A phenylalanine sits in a loop of the target, directly after a methionine on a strand, and together they offer a binder a patch of nonpolar surface. The target is a bacterial TfoX N-terminal domain-containing protein, and the binder is a nanobody of 113 residues, numbered sequentially rather than by an antibody scheme. All structures and outcomes here are computed predictions, untested by experiment.

Target sequence: MKTPASSNRPRPDPEFPAWVCEQLAELPALKSRPMFGAHGLYSGETFFGIVWQGTLYFRTSPATVADYDAADAGWFQPNPQQALKTYREVPTKVLDHRATLVAWARRALVS

Starting nanobody: DVQLQASGGGSVQAGGSLRLSCVASQNISRFPQLGWYRQVPGSQRERVALIFHELTKYAGSVEGRFTISRDNAKNSIYLQMNNLKPEDSAVYYCRAERSSSYWGQGTQVTVSS

This is the structural model for those sequences.
């Protein structure tokens, strides 16, 4: 069952966006851009991820969404009325292993 | 690169309305984030309204009074400003953002009591 990520979840680690960028630094031309209380992630010109309130979301596609479903990943929903359901929360076990995280990011780039 | 041309500013009495326009030189649908910012002399440029994909967000001081919108066919971004107050007086800048950020030249809004 898929659930949205709550906009009121506390995420107290202000260093998380920088940490994410460090983990993904091997991606070509990785760039983080501030956007409305969040950070947008690019590799070159391709927007593939969002960091918001201590949570990382990747763009998904039909080829990748089943892995997120299997983890019961939420989706990016900054308030009750607005969601980007194609951006799914990266599971903790993926975040905990850099090579896996990079592999999932590369799949988000081809979405 | 994209060029952004802002217009629609002017002088208005408090309680009045203005509509700002920003015309882009290329397809704005290619930009994940579009927005309007404002600045008074001596202050930092502040975010007023943003569109991110189909989502919108507003500064608390303008919520309920301002509406950001876009027209992809006209490559244009708009800010409808209603119930204007003197504290809304500023230079307003449009912005289009993907891996880089592009700014319009600004348009002055002056609201008198």
């Amino acid at each position: 069952m898929k659930t949205p990520a709550s906009s009121n979840r506390p995420r107290p680690d202000p260093e998380f966006p920088a940490w994410v960028c460090e983990q993904l630094a091997e991606l070509p031309a990785l760039k983080s851009r501030p956007m409305f209380g969040a950070h947008g992630l690019y590799s070159g010109e391709t927007f593939f991820g969002i960091v918001w309130q201590g949570t990382l979301y990747f763009r998904t596609s039909p080829a990748t969404v089943a892995d997120y479903d299997a983890a019961d990943a939420g989706w990016f929903q900054p308030n009750p009325q607005q969601a980007l359901k194609t951006y799914r929360e990266v599971p903790t076990k993926v975040l905990d292993h850099r090579a896996t995280l990079v592999a999932w990011a590369r799949r988000a780039l081809v979405s | 690169d994209v060029q952004l041309q802002a217009s629609g500013g002017g002088s208005v009495q408090a309680g009045g309305s203005l509509r700002l326009s920003c015309v882009a030189s290329q397809n704005i649908s290619r930009f994940p984030q579009l927005g309007w910012y404002r600045q008074v002399p001596g202050s930092q440029r502040e975010r007023v309204a943003l569109i991110f994909h189909e989502l919108t967000k507003y500064a608390g001081s303008v919520e309920g009074r301002f509406t950001i919108s876009r027209d992809n066919a006209k490559n244009s971004i708009y800010l409808q400003m209603n119930n204007l107050k003197p504290e809304d007086s500023a230079v307003y800048y449009c912005r289009a953002e993907r891996s880089s950020s592009y700014w319009g030249q600004g348009t002055q809004v002056t609201v008198s009591s």

The phenylalanine is the target's Phe36. The nanobody's CDR1 loop lies against target Met35, Tyr42 and Phe47, its CDR2 reaches from Phe36 to Leu84, and its CDR3 meets the charged Lys31, Arg33 and Glu45. Replacements are always in the binder, and each variant is compared with the parent sequence, the best design so far.

Two changes are made in CDR2: Phe52 to Tyr and Thr56 to Gln. The predicted outcome for binding is a large decline, with no reliable placement of the nanobody. In the parent, Phe52 lies among target Met35, Phe47, Ile50 and Leu84, while Thr56 hydrogen-bonds to target Gln82. A hydroxyl may suit those oily surroundings poorly, but either replacement could be responsible.

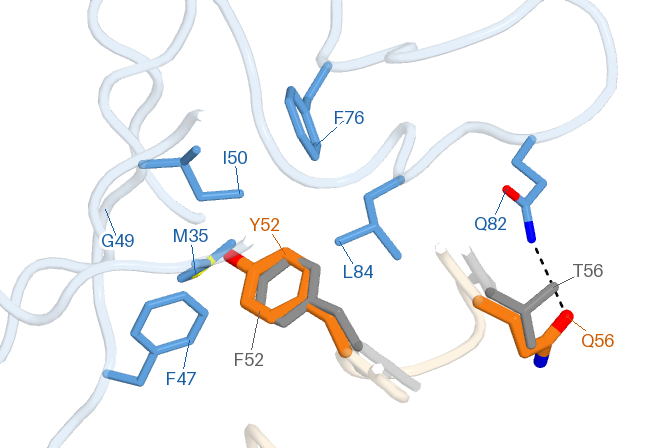
Phe52 to Tyr and Thr56 to Gln near target Met35, Phe47 and Gln82, with old side chains gray, new ones orange and target residues blue. Each close-up shows one of several predicted models, with close polar atoms joined by dashes; the discussion ignores those that don't recur across predictions.

Leu55 to Val with Tyr58 to Arg, compared with the parent sequence, is predicted to be far worse, and its position on the target is uncertain. CDR2's Leu55 normally rests against target Phe76, Pro78, Gln82, Ala83 and Leu84, whereas Tyr58 only grazes Phe36. The shorter valine is the likelier cause, though it is not tested alone.

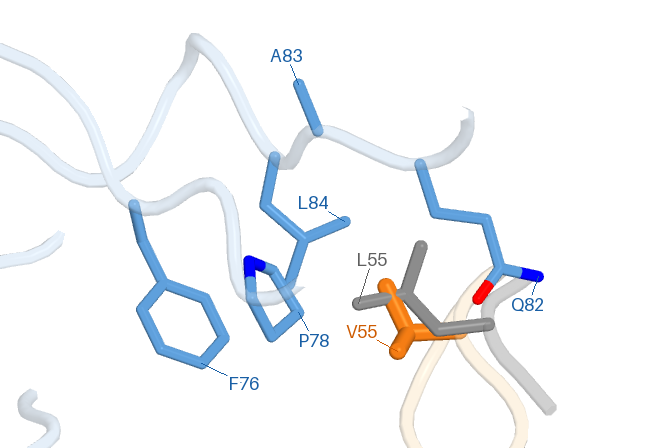
Leu55 to Val beside target Phe76, Pro78 and Leu84.

The variant with Leu55 to Arg and Ser99 to Tyr is predicted to be a far weaker binder than the parent. No dependable complex emerges. Arginine would bring charge to a largely nonpolar patch, and tyrosine would put a bulky ring where CDR3's Ser99 hydrogen-bonds to target Glu45.

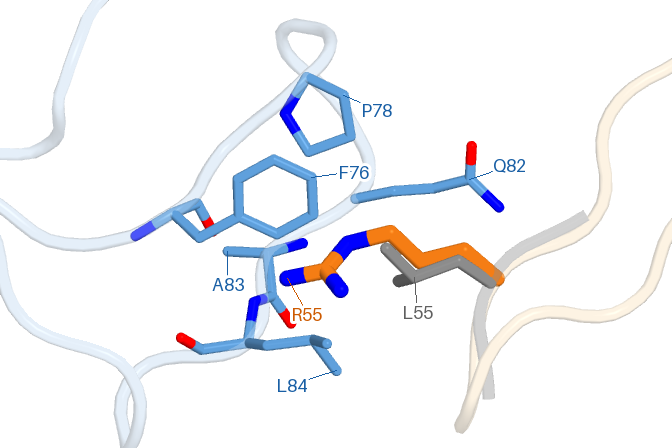
Leu55 to Arg, laid onto the parent's pose, near target Phe76, Pro78 and Leu84.

The predicted affinity conferred by Phe52 to Ile and His53 to Asn trails far behind the parent's, and the binding geometry is unresolved. Both original rings touch target Leu84. Isoleucine stays hydrophobic but lacks a flat aromatic face, so shape may matter, unless the polar asparagine explains the loss.

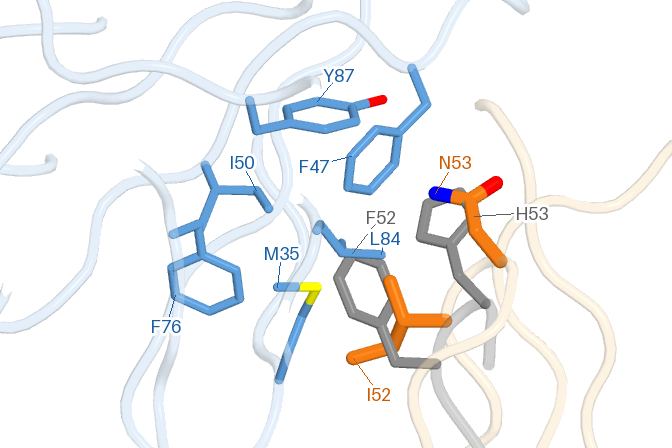
Phe52 to Ile and His53 to Asn near target Phe47, Leu84 and Tyr87.

CDR1 receives two changes: Pro32 to His and Gln33 to Leu. The predicted outcome is a steep decline, without a trustworthy pose. Pro32 sits against target Tyr42 and Phe47, and Gln33 against target Met35. Proline both stiffens a loop and nestles well against aromatic rings, and the variant may miss either property, or glutamine's amide.

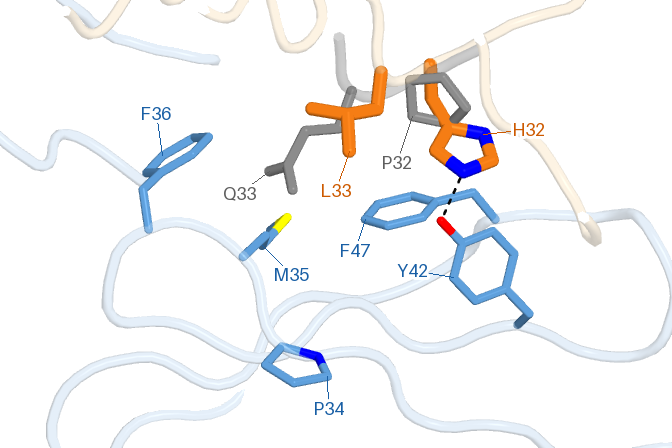
Pro32 to His and Gln33 to Leu near target Met35, Tyr42 and Phe47.

Leu55 to Thr, alone, is computed to be far worse than the parent sequence. The nanobody cannot be placed with confidence, and here a single replacement is accountable. Threonine is shorter and more polar than leucine, so it probably fails to fill the space by target Phe76, Pro78 and Leu84.

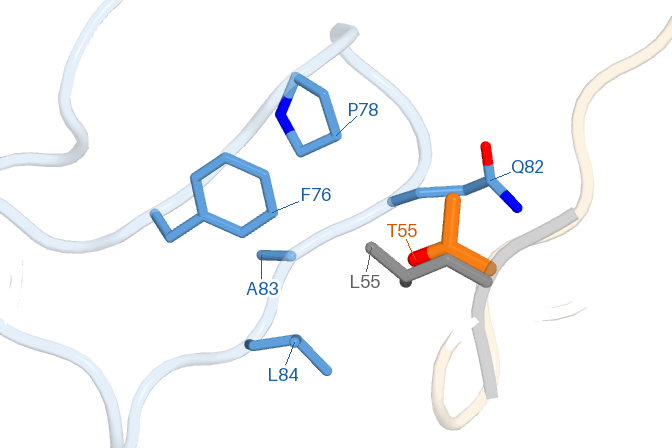
Leu55 to Thr, overlaid on the parent's pose, beside target Phe76, Pro78 and Leu84.

The variant carrying Phe52 to Asn and Thr56 to Val, set against the parent, is a far weaker binder in the prediction and has no settled position. It exchanges a ring in hydrophobic surroundings for a small amide and removes the hydroxyl of the threonine bonded to target Gln82. Either could be costly.

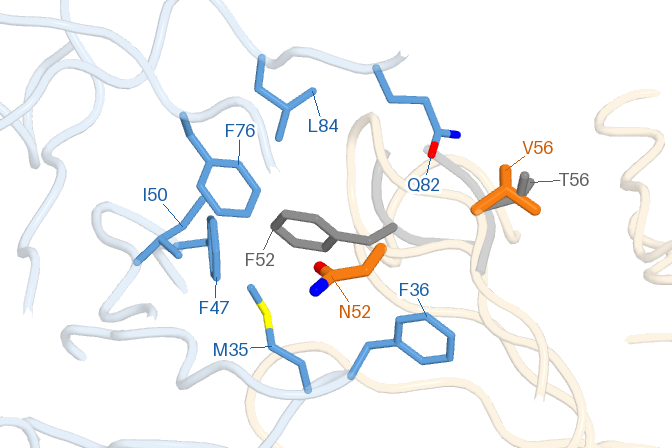
Phe52 to Asn and Thr56 to Val, laid onto the parent's pose, near target Met35, Phe47 and Gln82.

The modelled affinity conferred by Phe52 to Tyr and Tyr58 to Arg falls far short of the parent's, again with an unreliable pose. Tyrosine at 52 has now fared badly with different partners, which suggests that its hydroxyl is unwelcome near target Met35 and Phe47. However, Arg58 also appeared in an earlier poor variant.

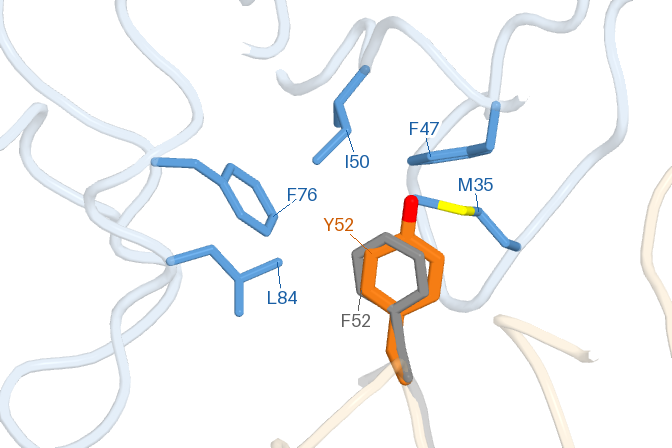
Phe52 to Tyr, superimposed on the parent's pose, among target Met35, Phe47 and Ile50.

One change is made in CDR2: Glu54 to Asp. The predicted outcome for binding is an improvement. The shorter side chain largely withdraws from target Leu84, and binder Ser99 stops leaning on target Glu45. Meanwhile binder Gln33 gains a hydrogen bond to the backbone of target Phe36, Phe52 reaches that same residue, and His53 meets target Phe47. The benefit seems to come from neighbours settling differently. This variant becomes the parent sequence.

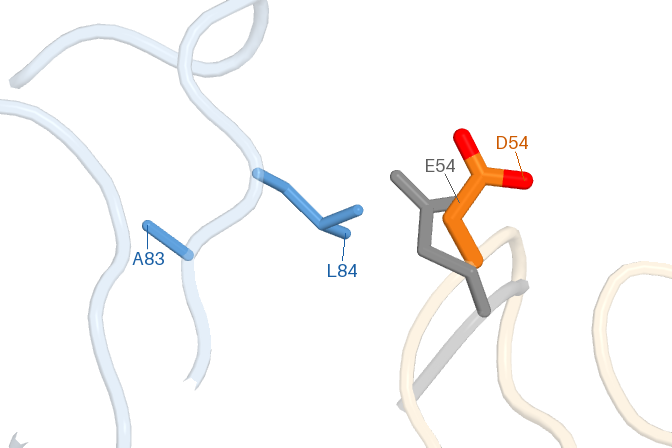
Glu54 to Asp beside target Ala83 and Leu84.

Pro32 to Leu with Gln33 to Glu is predicted to be worse than the new parent. Both positions keep their target partners, so their own contacts do not explain the result. Elsewhere, binder Arg98 loses its salt bridge with target Glu45 and His53 leaves target Phe47. New hydrogen bonds from CDR3 apparently do not compensate.

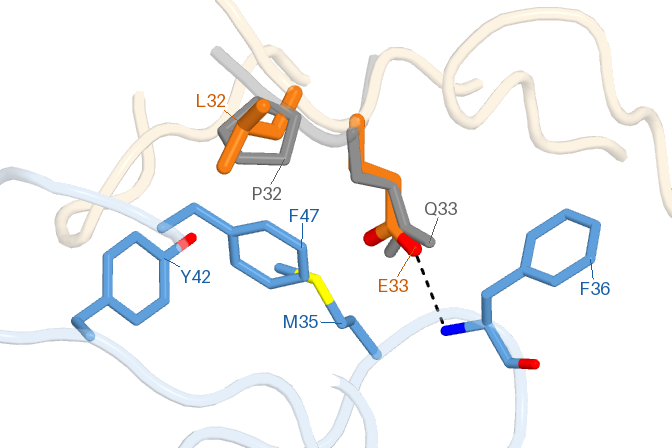
Pro32 to Leu and Gln33 to Glu near target Met35, Phe36, Tyr42 and Phe47.

The variant with Phe52 to Glu and Ser100 to Arg is expected to bind far more weakly than the parent, and no credible arrangement is found. CDR3's Ser100 merely brushes target Arg33, so suspicion falls mainly on position 52, where a carboxylate would have to shed water to enter a hydrophobic cluster.

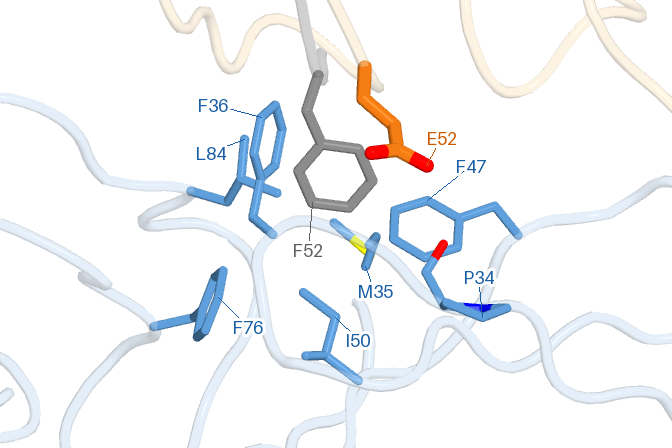
Phe52 to Glu among target Met35, Phe36, Phe47 and Leu84.

The predicted affinity conferred by Phe52 to Glu and Lys57 to Tyr lies far below the parent's. Here the nanobody shifts. Glu52 touches target Met35 and hydrogen-bonds to the Phe36 backbone but abandons the rest of the cluster, while Tyr57 contacts Phe36 as lysine did. Binder Pro32 also leaves target Tyr42 and Phe47. New polar bonds seem a poor substitute for the lost packing.

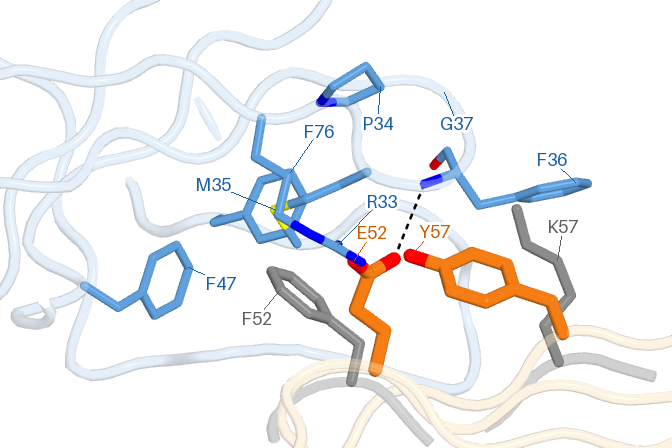
Phe52 to Glu and Lys57 to Tyr near target Met35, Phe36 and Phe47.

Two changes are made: Leu50 to Ile in CDR2 and Arg98 to Gly in CDR3. The predicted outcome is an improvement. The binder's Ile50 keeps the contact with target Phe36. Glycine gives up the salt bridge with target Glu45 but retains backbone hydrogen bonds to target Arg33 and Tyr42, and CDR1's Arg30 now pairs with Glu45 instead. That handover may explain why Arg98 is dispensable, though the credit cannot be divided. Both replacements are carried forward.

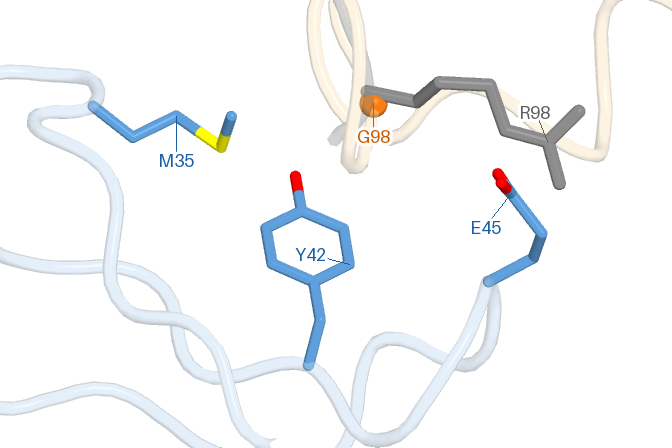
Arg98 to Gly near target Met35, Tyr42 and Glu45.

His53 to Leu with Glu97 to Asp, compared with the parent sequence, is computed to be better. Leu53 loses target Phe47 but keeps Leu84 and Tyr87, which plausibly suit a nonpolar side chain. In CDR3, Asp97 rests on target Met35, which glutamate only skimmed, and Ser101 gains a hydrogen bond to target Arg33. The pair joins the parent sequence.

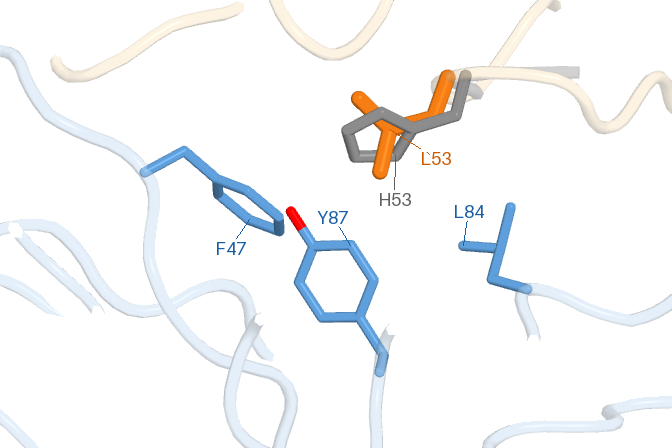
His53 to Leu beside target Phe47, Leu84 and Tyr87.

The variant with Leu53 to Ile and Ser99 to Arg is predicted to be a stronger binder than the parent. Ile53 recovers target Phe47. Arg99 loses serine's hydrogen bond to Glu45 but lies along target Ala29, Lys31, Tyr42 and Glu45, bonding to the backbones of Ala29 and Gly44. Binder Asp97 also forms a salt bridge with target Arg33. Together these gains appear to outweigh placing a positive charge near Lys31, and both replacements are kept.

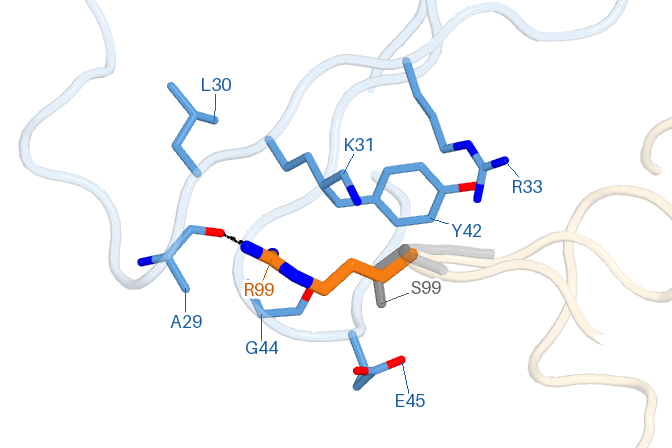
Ser99 to Arg near target Ala29, Lys31, Gly44 and Glu45.

The expected affinity conferred by Leu55 to Asn and Ser101 to Trp is far lower than the parent's, and the complex becomes uncertain. Asparagine is close to leucine in size but polar, probably a poor match for target Phe36, Phe76 and Pro78. Tryptophan also removes the hydroxyl at the position bonded to target Arg33.

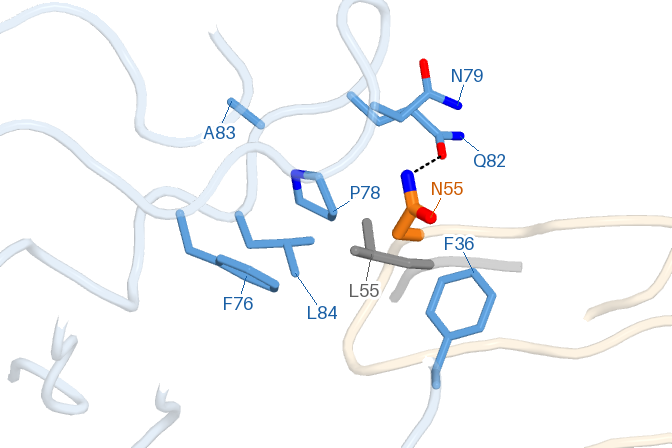
Leu55 to Asn among target Phe36, Phe76, Pro78 and Leu84.

The binder receives Pro32 to Leu and Arg99 to Gly. The predicted outcome is a large decline, with no convincing pose. Glycine strips away the side chain that reaches target Ala29 and Gly44, while leucine replaces the proline lying against target Met35, Tyr42 and Phe47. An earlier Leu32 variant lost less, which points tentatively to the missing arginine.

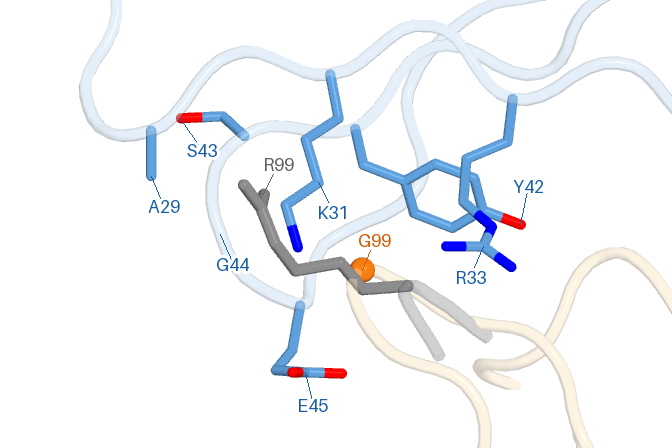
Arg99 to Gly near target Ala29, Lys31, Tyr42 and Glu45.

Asp54 to Glu with Ser100 to Arg is predicted to be about equivalent to the parent sequence, which stays in place. Glu54 regains its contact with target Leu84, and Arg100 makes only glancing contact with target Arg33 and Glu45. Aspartate's earlier advantage may depend on context, or the two replacements may offset each other.

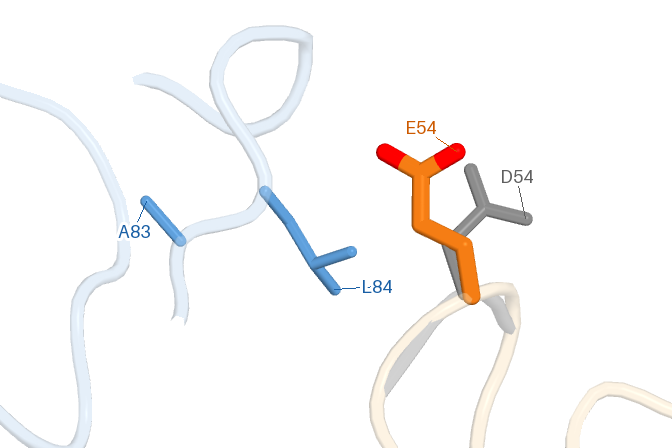
Asp54 to Glu next to target Ala83 and Leu84.

The Leu55 to Tyr variant, set against the parent, is predicted to be a far weaker binder. Tyrosine touches target Phe36, Pro78 and Gln82 but loses Phe76, Ala83 and Leu84. Binder Phe52 trades target Leu84 for Phe76, and the hydrogen bonds from binder Gln33 and Thr56 to target Phe36 and Gln82 disappear. The ring seems too large for the space and disturbs its neighbours.

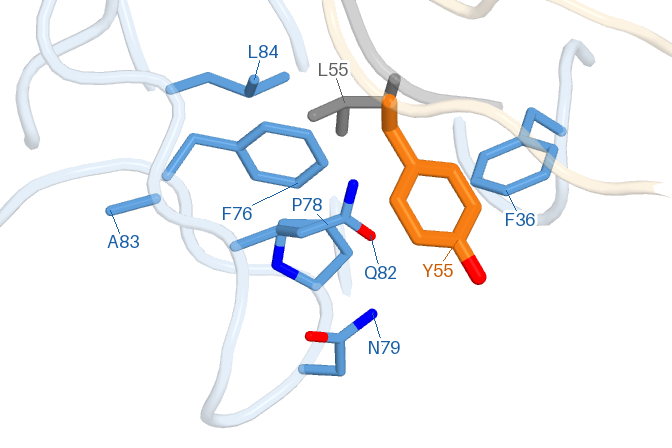
Leu55 to Tyr among target Phe36, Phe76, Pro78 and Gln82.

The best design overall carries Leu50 to Ile, His53 to Ile, Glu54 to Asp, Glu97 to Asp, Arg98 to Gly and Ser99 to Arg. It is predicted to bind far better than the starting nanobody, with a confidently modelled interface.

Final nanobody: DVQLQASGGGSVQAGGSLRLSCVASQNISRFPQLGWYRQVPGSQRERVAIIFIDLTKYAGSVEGRFTISRDNAKNSIYLQMNNLKPEDSAVYYCRADGRSSYWGQGTQVTVSS

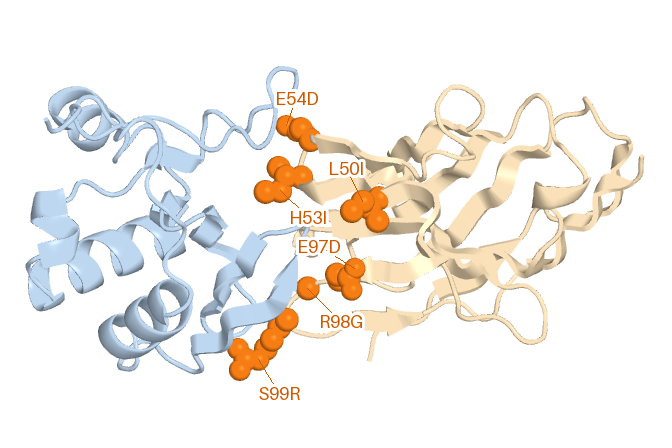
The whole final complex, with the target pale blue, the binder pale orange and side chains that differ from the start as orange spheres.

The predictions favor a closely fitted hydrophobic CDR2 against this target. Leucine at binder position 55 has the clearest support, since both the smaller threonine and the larger tyrosine fare badly on their own. Phenylalanine at 52, among target Met35, Phe36, Phe47, Ile50 and Leu84, also appears central, although it is never replaced alone. Isoleucine suits 53, beside target Tyr87. Around this core, the favored design keeps binder Pro32 against target Tyr42 and Phe47, with Gln33 and Thr56 hydrogen-bonding to target Phe36 and Gln82.

On the charged side, the predictions favor binder Asp97 opposite target Arg33, binder Arg30 opposite target Glu45, and arginine at 99 reaching the target's backbone. Position 98 can do its work through backbone alone, and 54 and 100 seem more tolerant. The changes to avoid are polar or charged side chains at 52 and 55, a change of size at 55, and probably the loss of Pro32 or Arg99.